Substitutions in a minibinder designed against Campylobacter MetN 2

The target is the methionine import ATP-binding protein MetN 2 from Campylobacter.

Target sequence: MLEVKNVDKFYDFKEHINKKTEKIQVLYDINFSLENGDNLAILGVSGSGKSTLANLLSAVEKPTNGEILLNGESRNLNKKISLIMQTQKLCLNPTLRIKTSINLLKKYLHLKFSDNDVKNLFETLNLNQKILQKFPHEISGGEASRIGILKALLIKPDILICDEITAGLDEENKNSVLNVLKKLKQSIIFITHDLEAAKEISKNVLILEKGKRVFFGKFSKLQNSEILDKFSQD

Starting binder sequence: MDEKLKKKVEKAAKKRGYSPDQSEAFYLDFGLEFLEDDPSLLSSFLINGGSRKEFYRLMSQNSDFFLEKLD

The two are predicted to dock like this:
Amino acid sequence: MLEVKNVDKFYDFKEHINKKTEKIQVLYDINFSLENGDNLAILGVSGSGKSTLANLLSAVEKPTNGEILLNGESRNLNKKISLIMQTQKLCLNPTLRIKTSINLLKKYLHLKFSDNDVKNLFETLNLNQKILQKFPHEISGGEASRIGILKALLIKPDILICDEITAGLDEENKNSVLNVLKKLKQSIIFITHDLEAAKEISKNVLILEKGKRVFFGKFSKLQNSEILDKFSQD
Amino acid sequence: MDEKLKKKVEKAAKKRGYSPDQSEAFYLDFGLEFLEDDPSLLSSFLINGGSRKEFYRLMSQNSDFFLEKLD
């Protein structure tokens, strides 16, 4: 079980003239939990703190106050929770074939997966094996997002955080990504402002507004709620 | 993004013989060097492409750490 307890996050804001520093709070007393095998949608508009929360969960950053525990432990979150960033096609190093990017992951993280493990994940993610020999400019945005999922899965995490990974994709590529996410055994934390995509991935939702939790629970508890109006556009 | 830090990174790239058009190779090598002792940042870097974009994202969130390593 993932537990987020009394989490605050501050950033320093520095003056352009002197070393005058002030703290700006981005997350305010965030509390929620996620049971093993369950999914969670995180909804929020730009500036709500969603990406900051993703960074804390994946241990890219540390909370200022509070704690994040997976099965009672705060250690090794980086091995158990993987973060997949939006716009994967633009994140991929353009000088590397997809196979090279995967091999670097294996080498530098000391992973013990085989070529057959990679082949099986390609099949699970509905990806053509020929992509291994391609550069990022030769694949679609939806294929790039599924490659990001593949690399994260090779680490064998308990939780995948997908931070706006369907943003900017056309309907066909978006559906390809959503369909493969629904088949995964891992718990999915799906961060988006797309209400329909969020409902497709998860029964549970956390709604962030200006760094605060304004709702946590099931989507079914929000039927006919005005709280969702800002996310139901288009 | 801190323009001072960006200029320091670009200067380090030229000093290592990278051209502006080949800066992605520099960011891969530099990212691997800078992040080798931080498993959380290294994992994020490699999952998300090992690219200039991911290097700058991590740098913007950890600017004091990166500034010290560039000096």

Every structure and binding outcome here comes from prediction, and nothing was measured.

The first trial makes the substitutions S40Y/I47D/S51Q in the starting design, the initial template. Binder Ser40 and Ser51 hydrogen-bond to the backbone of target Ala59 and Cys91 respectively, while Ile47 rests against target Ala152 and Ile155. The variant comes out far behind in the prediction, with no reliable pose. Burying a charge in place of Ile47 is a plausible cause, although either enlarged serine could contribute.

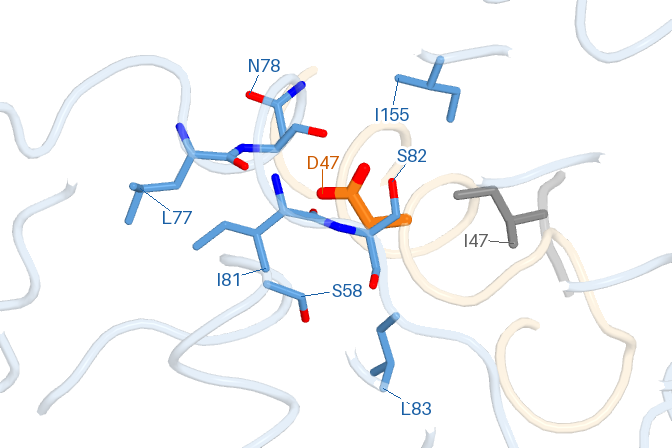
I47D overlaid on the template's pose near target Leu83 and Ile155, with the old side chain gray, the new one orange and target residues blue. These views use one predicted model apiece and draw its polar contacts as dashes; only those that persist from model to model count as bonds in the text.

The second trial, L32V, shortens a leucine in binder helix 2 that lies against target Tyr108. The prediction puts it far behind the template. It cannot be placed with confidence, perhaps because valine is too short to cover the aromatic ring.

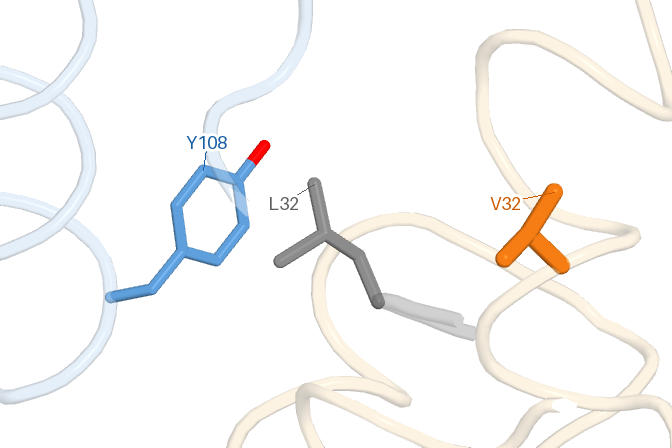
L32V overlaid on the template's pose beside target Tyr108.

L32M/K53D/L58F varies the same leucine along with two helix 4 residues: Lys53, which contacts target Cys91, and Leu58, which grazes target Val60. This combination also falls far behind. Its pose is uncertain, and the loss cannot be assigned to any one substitution.

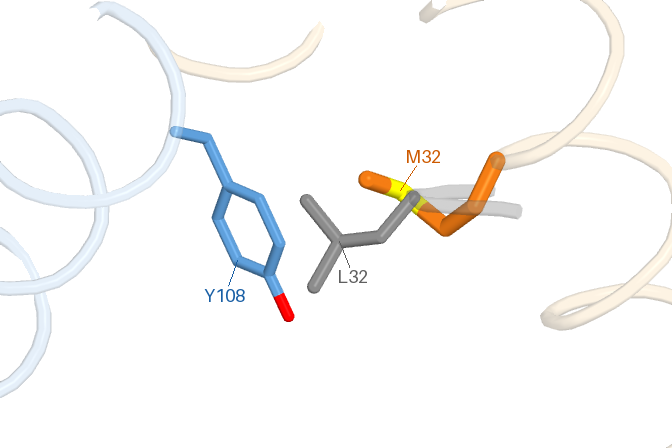
L32M beside target Tyr108.

N62D alters a binder loop residue that only brushes target Val60. The variant comes out far behind in the prediction and has no dependable pose. So slight a contact does not explain the result.

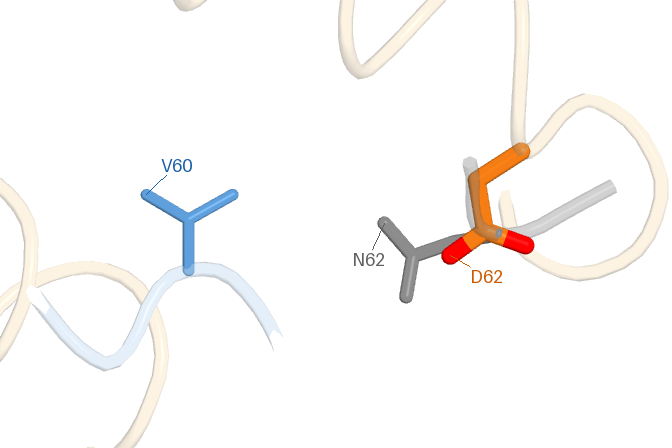
N62D overlaid on the template's pose near target Val60.

In helix 4, Q61K replaces a glutamine lying against target Glu61. It comes out ahead in the prediction and becomes the template. The lysine keeps that contact and also reaches target Tyr11. Its long chain probably suits the ring, and its positive charge the nearby glutamate, although no salt bridge is modelled.

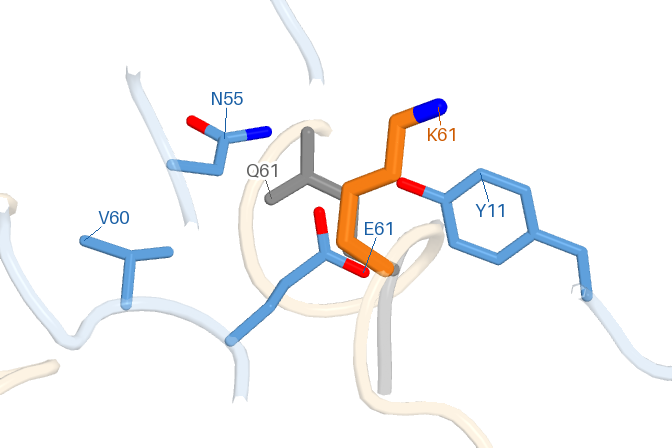
Q61K with target Tyr11, Asn55, Val60 and Glu61.

L46F enlarges a helix 3 leucine that contacts target Leu105 and Leu109 and hydrogen-bonds through its backbone to target Lys151. The prediction leaves this variant far behind, without a settled pose. Both residues are hydrophobic, so the likely difficulty is fitting a rigid ring against the target helix.

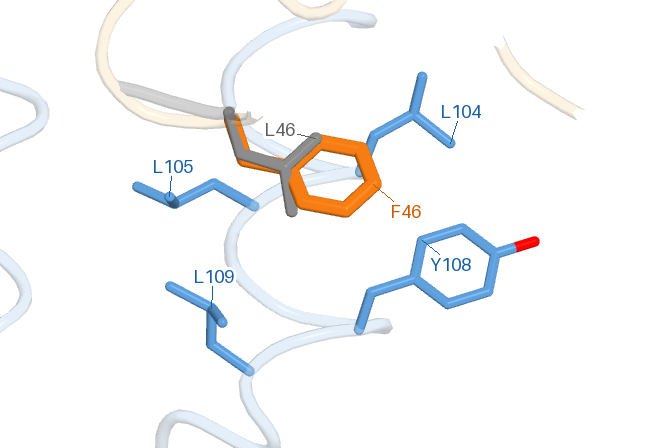
L46F among target Leu104, Leu105, Tyr108 and Leu109.

I47W/N48T/G50L changes the end of helix 3 and the following loop. Ile47 sits against target Ala152 and Ile155, Asn48 hydrogen-bonds to target Gln88 and the backbone of Leu83 and Met85, and the Gly50 backbone bonds to target Asn93. The variant finishes far behind, and no trustworthy pose emerges. Crowding by tryptophan, loss of the asparagine amide and a stiffer loop are all possible causes.

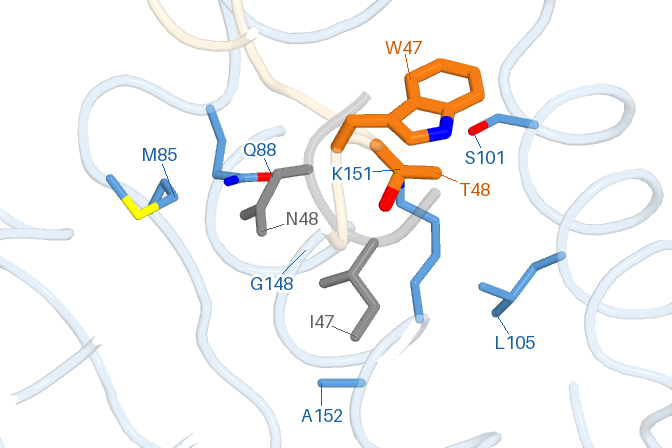
I47W/N48T overlaid on the template's pose near target Met85, Gln88, Lys151 and Ala152.

L32Y returns to the leucine facing target Tyr108, and comes out far behind in the prediction. Its placement is unresolved. Since both a smaller and a larger side chain fare badly on their own, this contact appears to need a close match in shape.

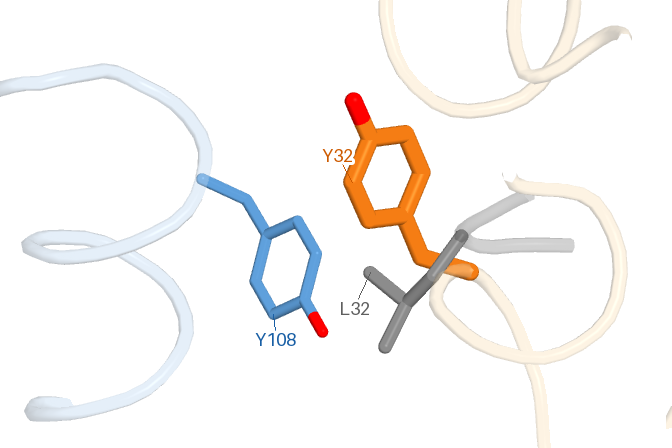
L32Y overlaid on the template's pose beside target Tyr108.

L41V/N48Y/K61R replaces Leu41, which contacts target Val60, the hydrogen-bonding Asn48, and Lys61, which lies against target Tyr11 and Glu61. The variant trails far behind the template and lacks a credible pose. A bulky tyrosine is unlikely to reproduce the bonds of Asn48, but its effect is not isolated.

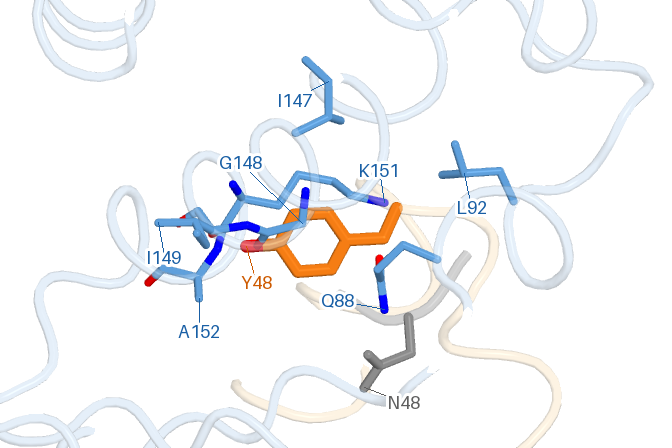
N48Y overlaid on the template's pose near target Gln88, Leu92, Gly148 and Lys151.

G49V adds a side chain to a loop glycine that shares a backbone hydrogen bond with target Asn93. It comes out far behind in the prediction. Val49 loses that bond and only skims target Cys91, to which binder Gly50 now bonds, while binder Glu24 and Leu28 lose contacts with target Asn93, Pro94 and Leu96. Glycine probably permits a close approach of the two backbones that valine prevents.

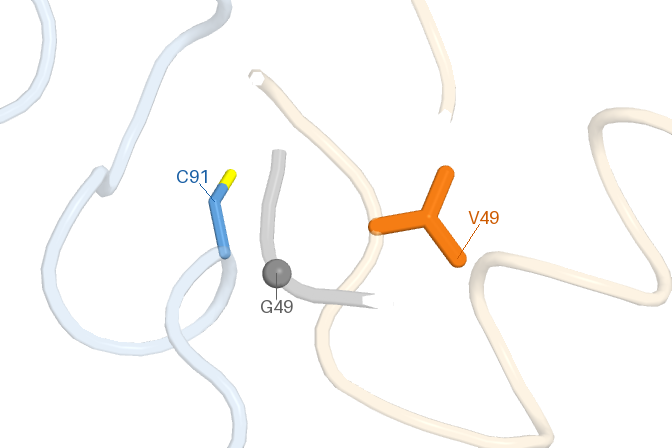
G49V near target Cys91, with the old binder overlaid on the new pose.

E24R reverses the charge of a helix 2 residue that contacts target Pro94 and makes a backbone hydrogen bond with target Asn93. The prediction places it far behind, with no convincing pose. The glutamate has no salt bridge to lose, so the contacts leave the reason unclear.

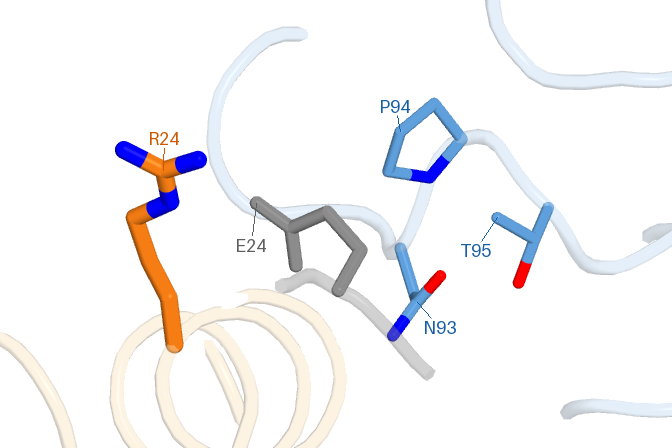
E24R overlaid on the template's pose near target Asn93, Pro94 and Thr95.

E54V replaces a helix 4 glutamate that only just reaches target Met85. This variant comes out ahead in the prediction and is the new template. Val54 settles against target Met85 and Cys91, and binder Leu58 also meets Met85, although the hydrogen bonds from binder Leu46 and Arg57 to target Lys151 and Asn55 are lost. A compact hydrophobic group likely suits these sulfur-containing side chains better than a carboxylate does.

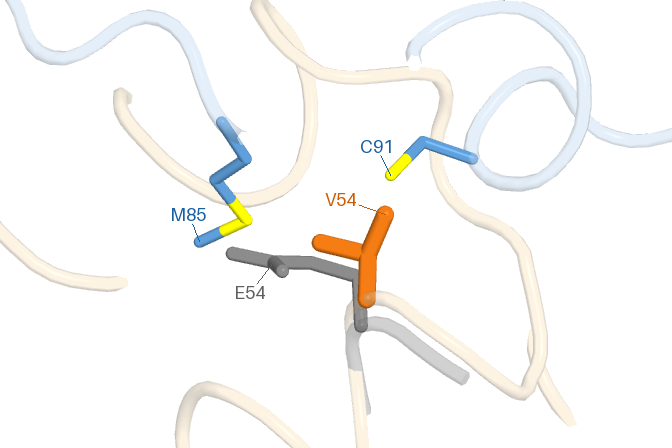
E54V with target Met85 and Cys91.

V9A/F34V/K53E changes Val9 and Phe34, neither in steady contact with the target, and Lys53, which lies against target Leu90 and Cys91. The variant moves ahead, and all three substitutions enter the template. Glu53 makes only light contact with Leu90, while binder Arg57 gains a hydrogen bond to the backbone of target Gln86. Glutamate might help position that arginine, one helical turn away, but the credit cannot be divided.

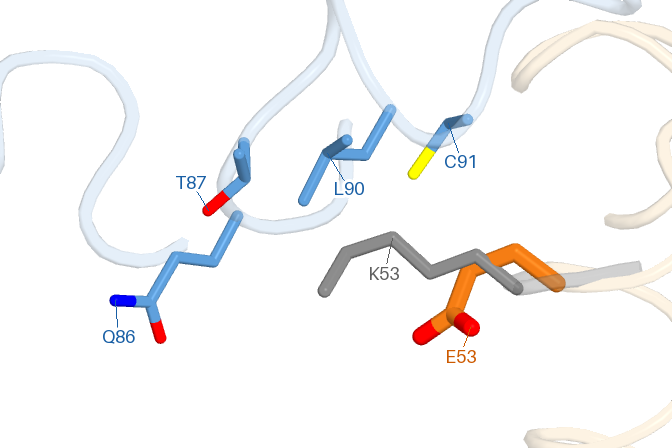
K53E near target Gln86, Thr87, Leu90 and Cys91.

L28F/L32I/E53N alters Leu28, which rests on target Leu96 and Leu104, Leu32 beside target Tyr108, and Glu53 at the edge of target Leu90. It comes out behind in the prediction. Phe28 keeps its partners and joins Ile32 against Tyr108, and Asn53 bonds to the Leu90 backbone. However, binder Leu46 loses target Leu105 and Lys61 loses target Tyr11, suggesting that the new contacts come at the expense of fit elsewhere.

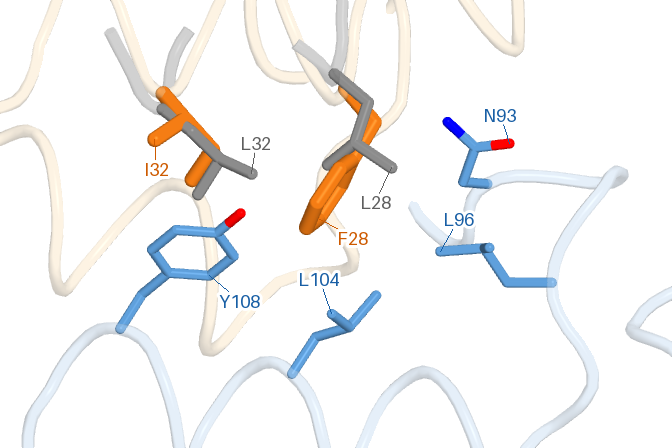
L28F/L32I with target Asn93, Leu96, Leu104 and Tyr108.

L41E/N48D/V54I changes Leu41 at target Val60, Asn48 at target Leu83, Met85 and Gln88, and Val54 at target Met85 and Cys91. The prediction sets it far behind and gives no firm pose. Glutamate puts a charge on a hydrophobic contact, and aspartate cannot donate hydrogen bonds as asparagine does; either could be responsible.

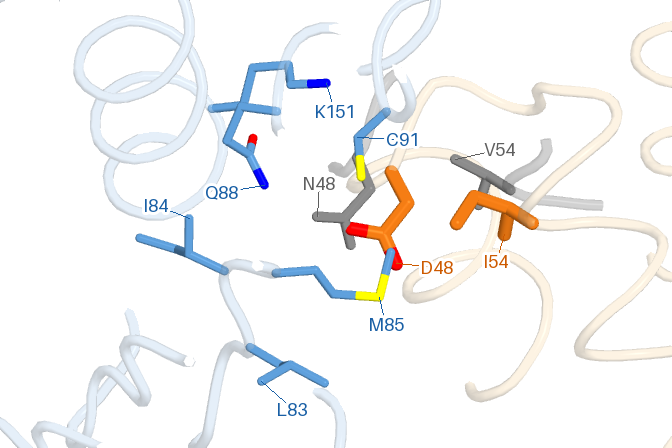
N48D/V54I near target Leu83, Met85, Gln88 and Cys91.

D21S/A25I/L67E changes three binder residues with no lasting target contact, in a loop, helix 2 and helix 5 respectively. The variant comes out ahead in the prediction and takes over as template. Ile25 brushes target Thr95, binder Ser51 adds contact with target Cys91, and Glu24 recovers a backbone bond with target Asn93, although binder Asp64 nears the like-charged target Asp12. These modest shifts do not clearly explain the gain, which may be indirect.

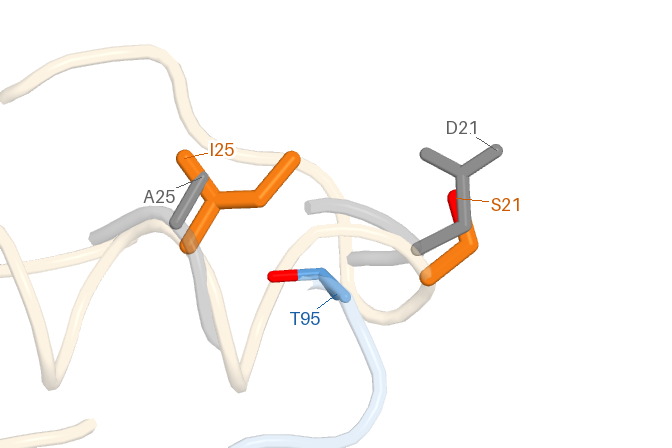
A25I/D21S with target Thr95.

E24D/L28I/K61R makes conservative changes to Glu24 at target Asn93 and Pro94, Leu28 at target Leu96 and Leu104, and Lys61 at target Tyr11 and Glu61. It falls behind the template. Asp24 and Ile28 keep their partners, and Arg61 forms a salt bridge with Glu61 and hydrogen bonds to target Tyr11 and Thr52. The extra bonds may not repay the cost of shedding water, or helix 2 may suffer from two residues less suited to helices.

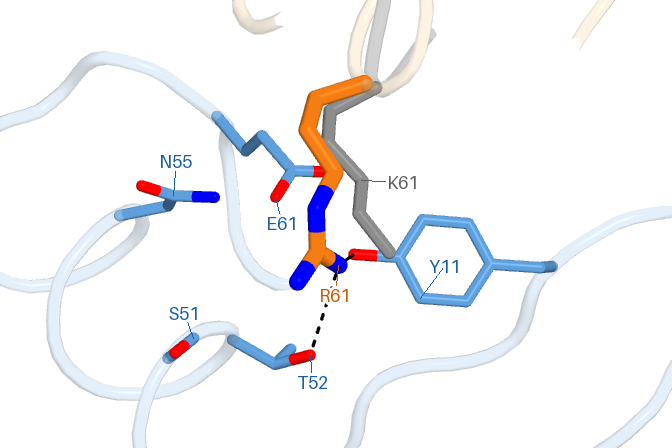
K61R with target Tyr11, Thr52, Asn55 and Glu61.

E24N/E53D/N62M replaces Glu24 at target Asn93 and Pro94, Glu53, now resting on target Leu90, and Asn62, which skims target Val60 and Glu61. The variant comes out far behind in the prediction. The binder shifts: Asn24 and Met62 hold no steady contact, Leu28 leaves target Leu96 and Leu104, and Asp53 bonds to target Asn55 near the like-charged Glu61. Lost hydrophobic contact and repulsion may both contribute, though the substitution driving the shift is unknown.

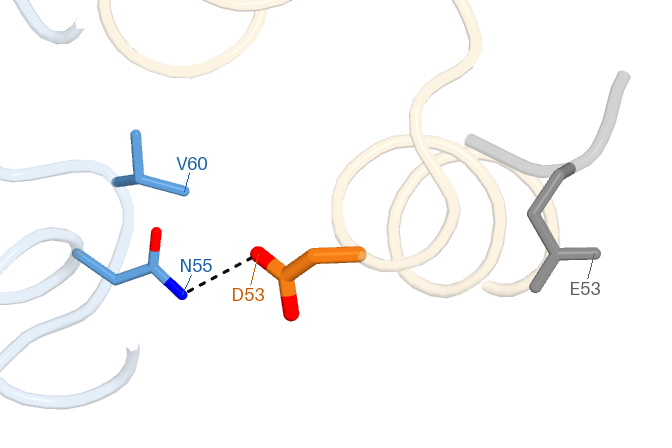
E53D near target Asn55 and Val60, with the old binder overlaid on the new pose.

The best design is therefore the template carrying V9A/D21S/A25I/F34V/K53E/E54V/Q61K/L67E. It comes out far ahead of the starting design in the prediction, with a confidently modelled interface.

Final binder sequence: MDEKLKKKAEKAAKKRGYSPSQSEIFYLDFGLEVLEDDPSLLSSFLINGGSREVFYRLMSKNSDFFEEKLD

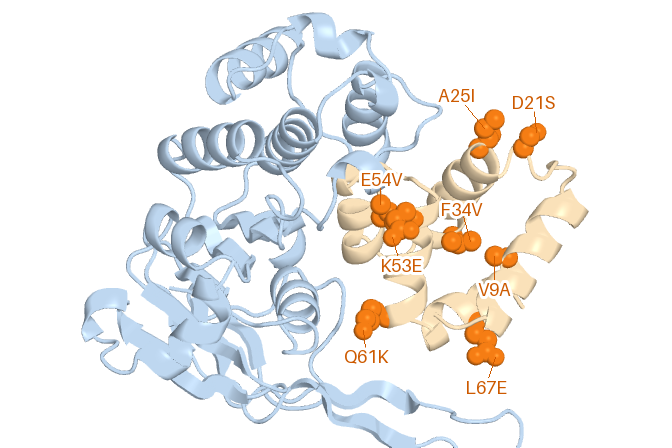
The final complex, with the target pale blue, the binder pale orange and side chains that differ from the start as orange spheres.

The predictions favor medium-sized aliphatic side chains on the target's hydrophobic surface: binder Leu28 against Leu96 and Leu104, Leu32 against Tyr108, Leu41 against Val60, Leu46 against Leu105, Tyr108 and Leu109, and Ile47 against Ala152 and Ile155. They also favor keeping binder Asn48, Gly49, Gly50 and Ser51, whose amide and small size suit hydrogen bonding along the target from Leu83 to Asn93, with Glu24 beside target Pro94. The clearest individual gains come from a small hydrophobic residue at binder position 54, facing target Met85 and Cys91, and from lysine at position 61, facing target Tyr11 and Glu61.

The predictions disfavor aromatic rings at binder positions 32 and 46, and valine at 32 or 49, as well as arginine at 24 and aspartate at 62. Charges at positions 41 and 47 and replacements of Asn48 also look unfavorable, though these appear only in combinations. Throughout, added hydrogen bonds do not guarantee better predicted binding.